Client: The target is a bacterial phytanoyl-CoA dioxygenase family protein: MGMISDSDVSQFDQLGYFITDVVIERDRLLAVRQEFDRLYHEGIEEAKSSGNLDNVKAAEGRRSYGEVHKKSQIVSDFVKSGIYLEACQKLIGADADLYWNQAAVKPPKIGKTFNWHQDSGYTETVPLAYITCWTAVSDSNLENGCIWIRPKSHQYGVFPHHQEDENDQVYAGLTAETSQVKELESAIPVEMKAGQVAIFSSLLLHMSGPNTSSCHYRHGFVPQYHVPGVILKKNNQLIGDQIPVLRANKKVD

The starting nanobody, numbered sequentially along its chain, is: QVQLQESGGGLVQAGGSLRLSCTTSGFTFSNYVLSWFRQAPGEEREFVGAISRRDGTTDYADSVKGRFTISRDNAKNTFYLQMNSLKTEDTAVYYCAANLLGAYRSTNNINYWGQGTQVTVSS

Consultant: All structures and binding effects here are computed predictions, with no experimental measurements behind them.

Client: Can I order the nanobody with D55R without worrying about losing binding?

Consultant: No, predicted binding drops sharply. Asp55 in the binder's CDR2 hydrogen-bonds to target Ser10, and with arginine there is no reliable pose for the complex. A long, positive side chain probably cannot stand in for the short acidic one. The starting design remains the baseline.

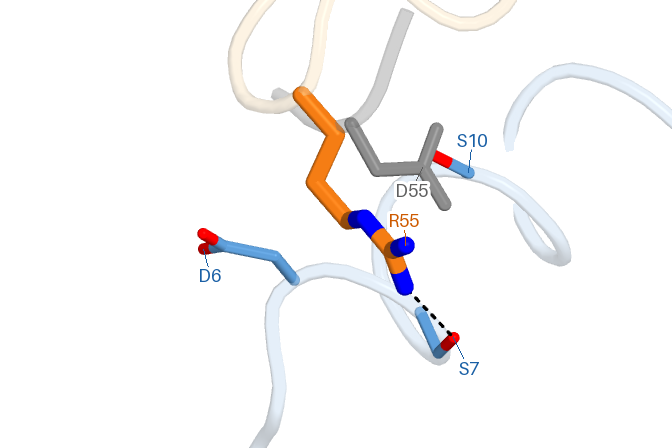
D55R is shown with the old side chain in gray, the new one in orange, and target Asp6, Ser7 and Ser10 in blue. Only one of the repeated predictions is pictured each time, with dashes for its possible hydrogen bonds; some don't hold up in repeat predictions, and the text doesn't count them.

Client: Tighter or looser binding after R53L/T57L?

Consultant: Far looser, by prediction, with no dependable pose. Binder Arg53, in CDR2, forms a salt bridge with target Asp13, rests against Val9 and Leu91, and hydrogen-bonds to the Leu91 backbone. Binder Thr57 only grazes target Ser10 and Gln14. Leucine cannot supply arginine's polar bonds, so I suspect R53L, though the two swaps are not separated.

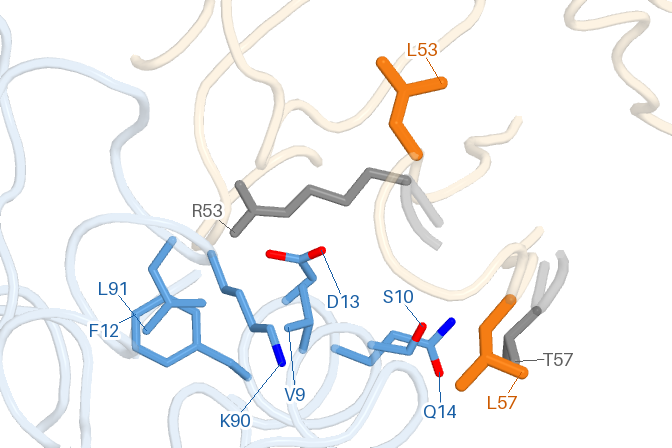
R53L/T57L is laid onto the baseline pose near target Val9, Ser10, Asp13, Gln14 and Leu91.

Client: Is complex formation favoured or disfavoured by D55E?

Consultant: Disfavoured, the predictions say. Glutamate gives up the hydrogen bond to target Ser10, instead lying against Asp6 and Ser7 and bonding to the Ser7 backbone. Binder Thr57 also gains contact with target Gln14. Since the charge is unchanged, aspartate's shorter reach seems to matter.

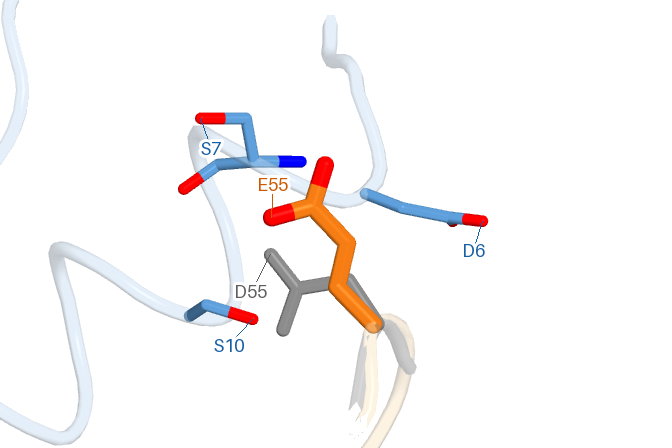
D55E is shown beside target Asp6, Ser7 and Ser10.

Client: Say what T58S/L101F does to the interaction with the target.

Consultant: It loosens the modelled interaction. Binder position 58 skims target Gln14 either way. In CDR3, Leu101 nestles among target Phe12, Leu91, Ala129, Tyr130 and Ile131, whereas phenylalanine picks up Ile92 but loses Phe12 and Tyr130. A rigid ring may fit this hydrophobic patch less well, although T58S could share the blame.

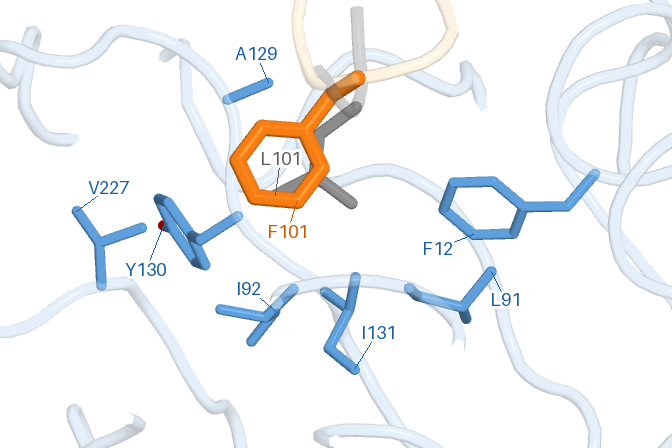
L101F is shown among target Phe12, Leu91, Ile92, Ala129, Tyr130 and Ile131.

Client: Can I order R54V without risking binding?

Consultant: Yes, binding is predicted to improve. Arg54 in CDR2 lies against target Asp6 and Val9 and hydrogen-bonds to the Lys90 backbone. Valine loses that bond, keeps both packing partners and adds Ser10. A compact, branched side chain may sit more snugly on this helix than a long, flexible one. R54V joins the baseline.

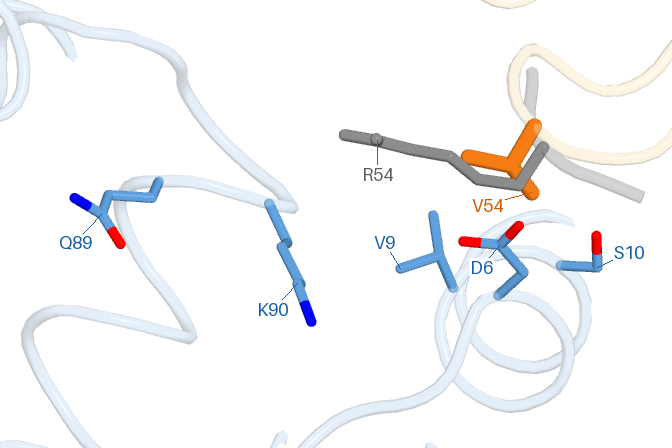
R54V is shown with target Asp6, Val9, Ser10 and Lys90.

Client: Tighter or looser after G102H?

Consultant: Much looser in the model. The backbone of Gly102, in CDR3, hydrogen-bonds to target His154 and Gln155. Histidine instead contacts target Leu128 and Ala129, bonding to the Leu128 backbone. Binder Tyr104 and Arg105 lose their backbone bonds to Gln155, and Tyr104 loses its packing there too. Making room for a side chain appears to disturb this whole stretch of loop.

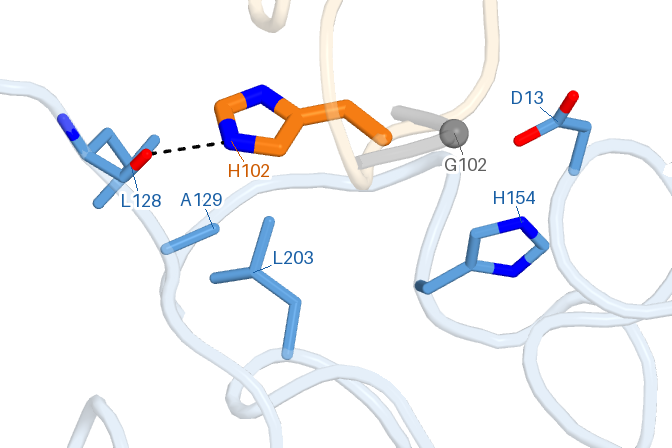
G102H is shown near target Leu128, Ala129 and His154.

Client: Is the complex favoured or disfavoured by N108E/N109G?

Consultant: Favoured, as computed. In CDR3, Asn108 brushes target Leu128, and glutamate extends that light contact to Gly157 and Val158. Binder Asn109 leans on Leu128, while glycine hardly reaches it. These contacts do not clearly explain the gain, and this variant cannot say which swap earns it. Both enter the baseline alongside R54V.

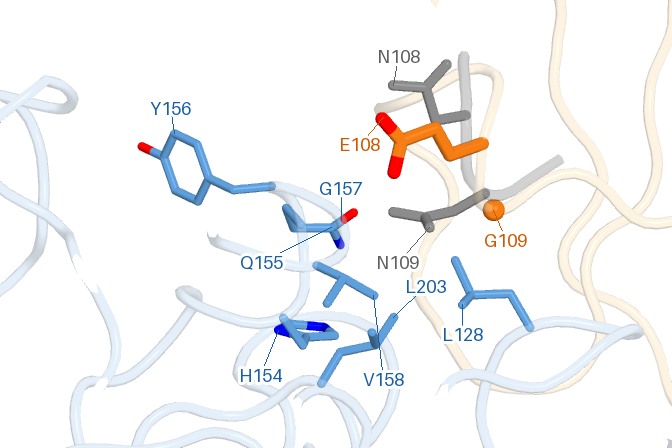
N108E/N109G is shown with target Leu128, Gly157 and Val158.

Client: What does Y104R do to the interaction?

Consultant: It is predicted to loosen it greatly, leaving the binder's placement uncertain. Tyr104 in CDR3 lies against target Gln155 and hydrogen-bonds to it through its own backbone. Arginine has the same backbone atoms, so the aromatic ring may be what helps hold them in position.

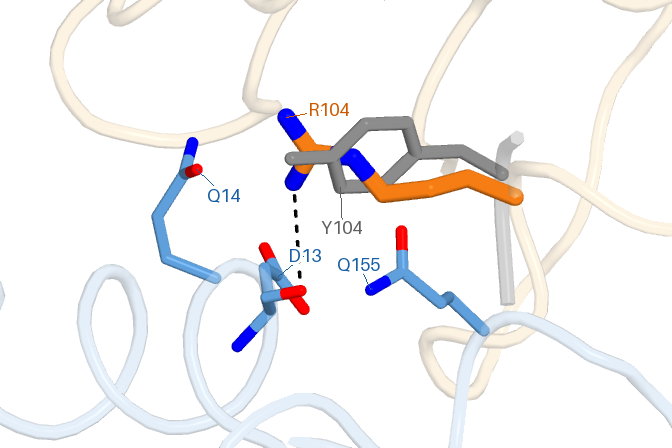
Y104R is shown beside target Asp13, Gln14 and Gln155.

Client: Can I order V33N/R53D and expect to keep binding?

Consultant: No, predicted binding falls steeply, and no convincing complex emerges. Val33 in CDR1 touches target Asp13, the salt-bridge partner of binder Arg53. Aspartate at 53 would turn that attraction into repulsion, while asparagine at 33 replaces a nonpolar contact with a polar group. The charge reversal looks the likelier cause, but either could contribute.

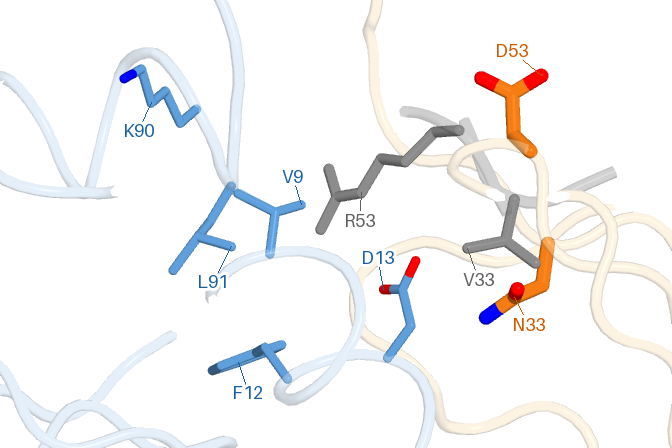
V33N/R53D is shown with target Val9, Asp13 and Leu91.

Client: Tighter or looser binding after G109D?

Consultant: Looser, by prediction. Binder Gly109 only skims target Leu128. Aspartate adds glancing contacts with target His154, Gly157 and Leu203, but no hydrogen bond or salt bridge. It may be costly to draw a charge partly out of water without giving it a partner.

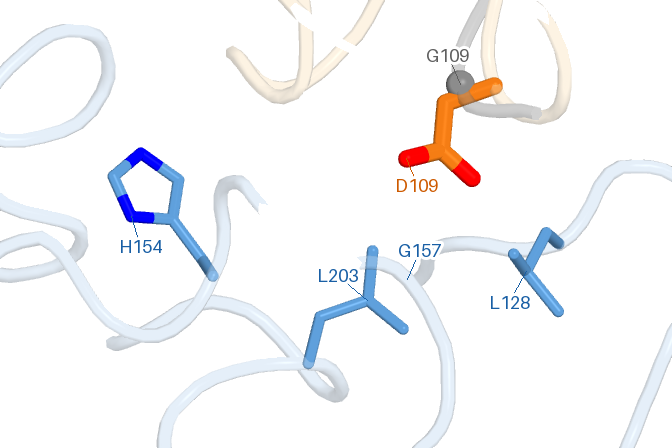
G109D is shown near target Leu128, His154, Gly157 and Leu203.

Client: Does G102I favour or disfavour complex formation?

Consultant: It strongly disfavours it in the predictions. Binder Gly102 makes backbone bonds to target His154 and Gln155, and isoleucine yields no trustworthy pose to compare. With both a polar ring and a branched hydrocarbon faring badly, the position probably needs glycine's small size or backbone freedom.

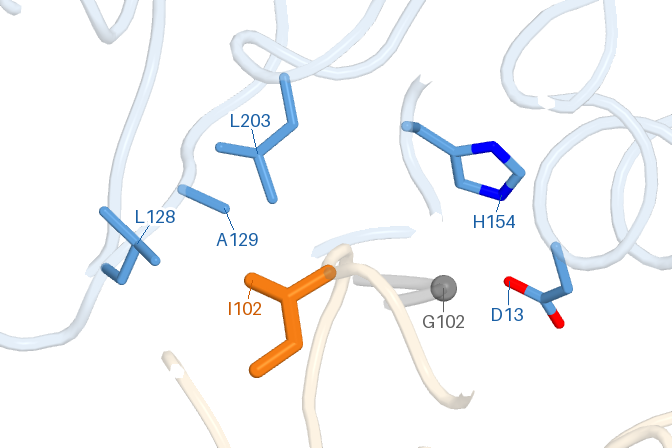
G102I is shown with target Asp13, Leu128, Ala129 and His154.

Client: Say what R53F/E108H does to the interaction.

Consultant: It loosens the computed interaction severely, and the pose is unresolved. Phenylalanine cannot reproduce binder Arg53's salt bridge to target Asp13 or its hydrogen bond to Leu91. Binder Glu108 has only faint contacts to lose, with target Leu128, Gly157 and Val158. Losing arginine is again the plausible cause, though E108H may add to it.

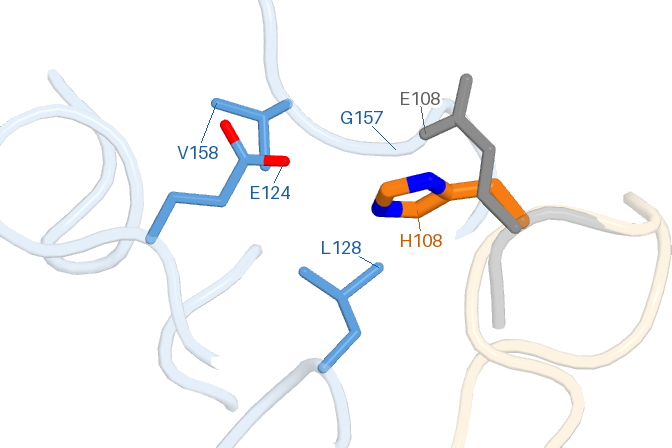
E108H is laid onto the baseline pose near target Glu124, Leu128, Gly157 and Val158.

Client: Can I order L34M without worrying about binding?

Consultant: Yes, binding is expected to improve. Neither leucine nor methionine at this CDR1 position makes a consistent contact with the target, so the contacts offer no explanation. An effect on the nanobody's own packing is possible. L34M is carried into the baseline.

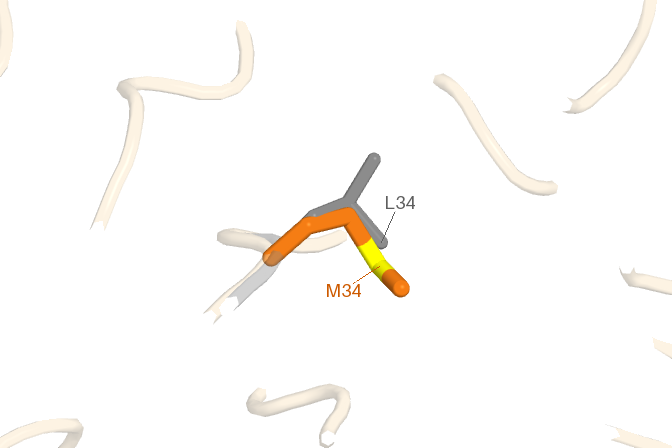
L34M is shown with no target residue close enough to be drawn.

Client: Tighter or looser after E108N?

Consultant: Looser, as modelled. In the current baseline, binder Glu108 sits against target Gly157 and hydrogen-bonds to the Val158 backbone. The original asparagine merely brushes target Leu128, Tyr156 and Gly157. This isolates a benefit from glutamate, perhaps because its longer side chain reaches that loop, and Glu108 stays.

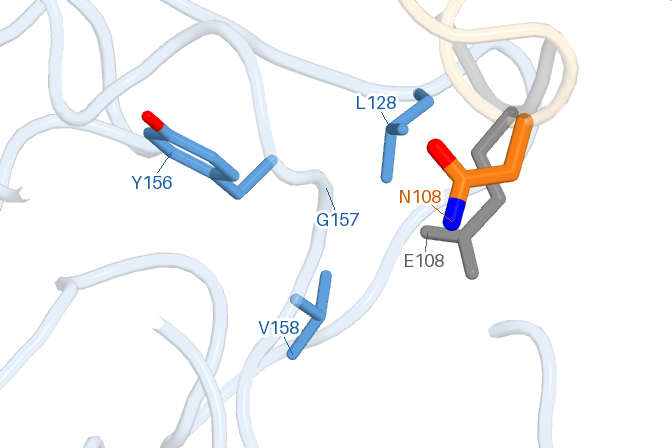
E108N is shown beside target Leu128, Tyr156, Gly157 and Val158.

Client: On this baseline, is the complex favoured or disfavoured by G102H?

Consultant: Heavily disfavoured again in the predictions. Glycine's backbone bonds to target His154 and Gln155 give way to marginal contacts with those residues, Ala129 and Ser201. Binder Thr57 gains packing against target Gln14 without making up the loss. Histidine's contacts differ this time yet the outcome repeats, which supports a need for glycine.

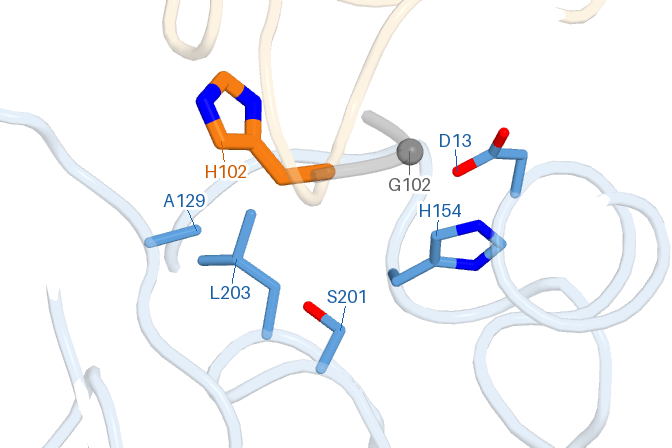
G102H is shown with target Ala129, His154 and Ser201.

Client: What does G109A do to the interaction?

Consultant: It tightens the predicted interaction. Alanine keeps glycine's light touch on target Leu128 and adds one on Leu203, while binder Glu108 now settles against Leu128. A methyl group may suit these leucines better than aspartate's charge does, or it may steady the loop. G109A joins the baseline.

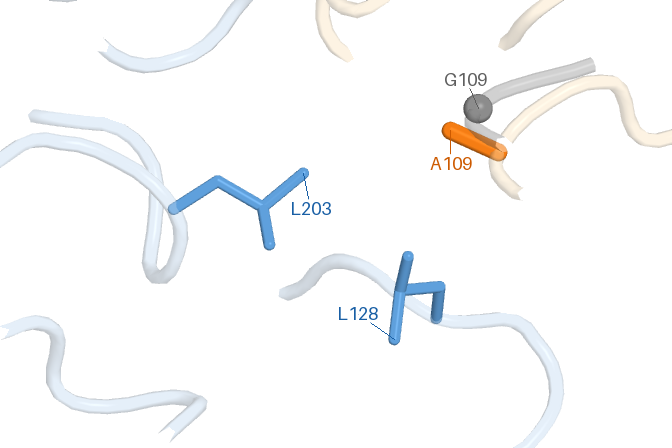
G109A is shown near target Leu128 and Leu203.

Client: Can I order T57N without losing binding?

Consultant: Yes, predicted binding holds about steady. Threonine and asparagine at this CDR2 position both just graze target Ser10 and Gln14, so trading one small polar group for another seems to matter little. With no clear gain, the baseline keeps Thr57.

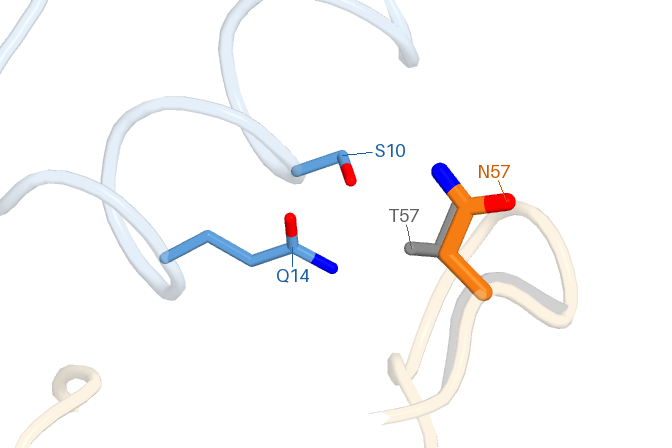
T57N is shown beside target Ser10 and Gln14.

Client: Which design comes out best overall?

Consultant: The one carrying L34M/R54V/N108E/N109A relative to the start. It is predicted to bind far better, with a confidently modelled interface: QVQLQESGGGLVQAGGSLRLSCTTSGFTFSNYVMSWFRQAPGEEREFVGAISRVDGTTDYADSVKGRFTISRDNAKNTFYLQMNSLKTEDTAVYYCAANLLGAYRSTEAINYWGQGTQVTVSS

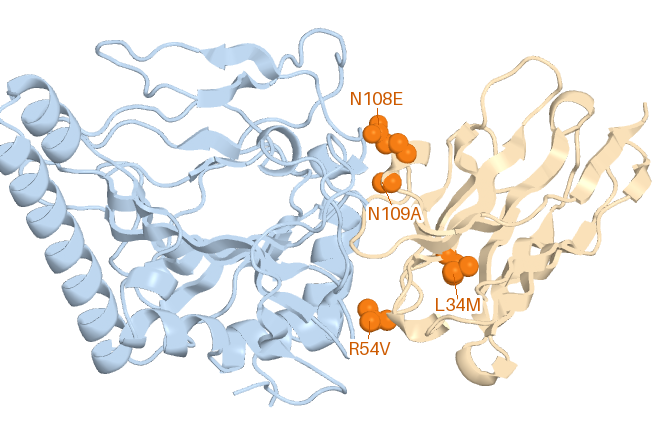
The whole final complex is shown with the target in pale blue, the binder in pale orange and the side chains that differ from the start as orange spheres.

Client: So what does this target want from a binder?

Consultant: Along the target helix running through Asp6 to Gln14, the predictions favour a compact valine at binder position 54 and a short aspartate at 55 to bond with Ser10. They also favour keeping binder Arg53 paired with target Asp13, with binder Val33 alongside. Every variant lacking that arginine fares far worse, though each carries a second swap.

In CDR3, they favour leucine at 101 for the hydrophobic patch around target Phe12, Leu91 and Ile131. Binder Leu100 covers target Ile92, though no variant tests it. Glycine at 102 and tyrosine at 104 appear to support the backbone bonds that they and binder Arg105 make to target Gln155. Toward the edge, the predictions prefer glutamate at 108, despite the like charge of target Glu124 nearby, and a small, uncharged alanine at 109. Methionine at 34 helps without steady contact.

They argue against longer side chains at binder position 55, bulk at 102, arginine at 104 and aspartate at 109, and, less certainly, against replacing Arg53 or putting an aromatic ring at 101.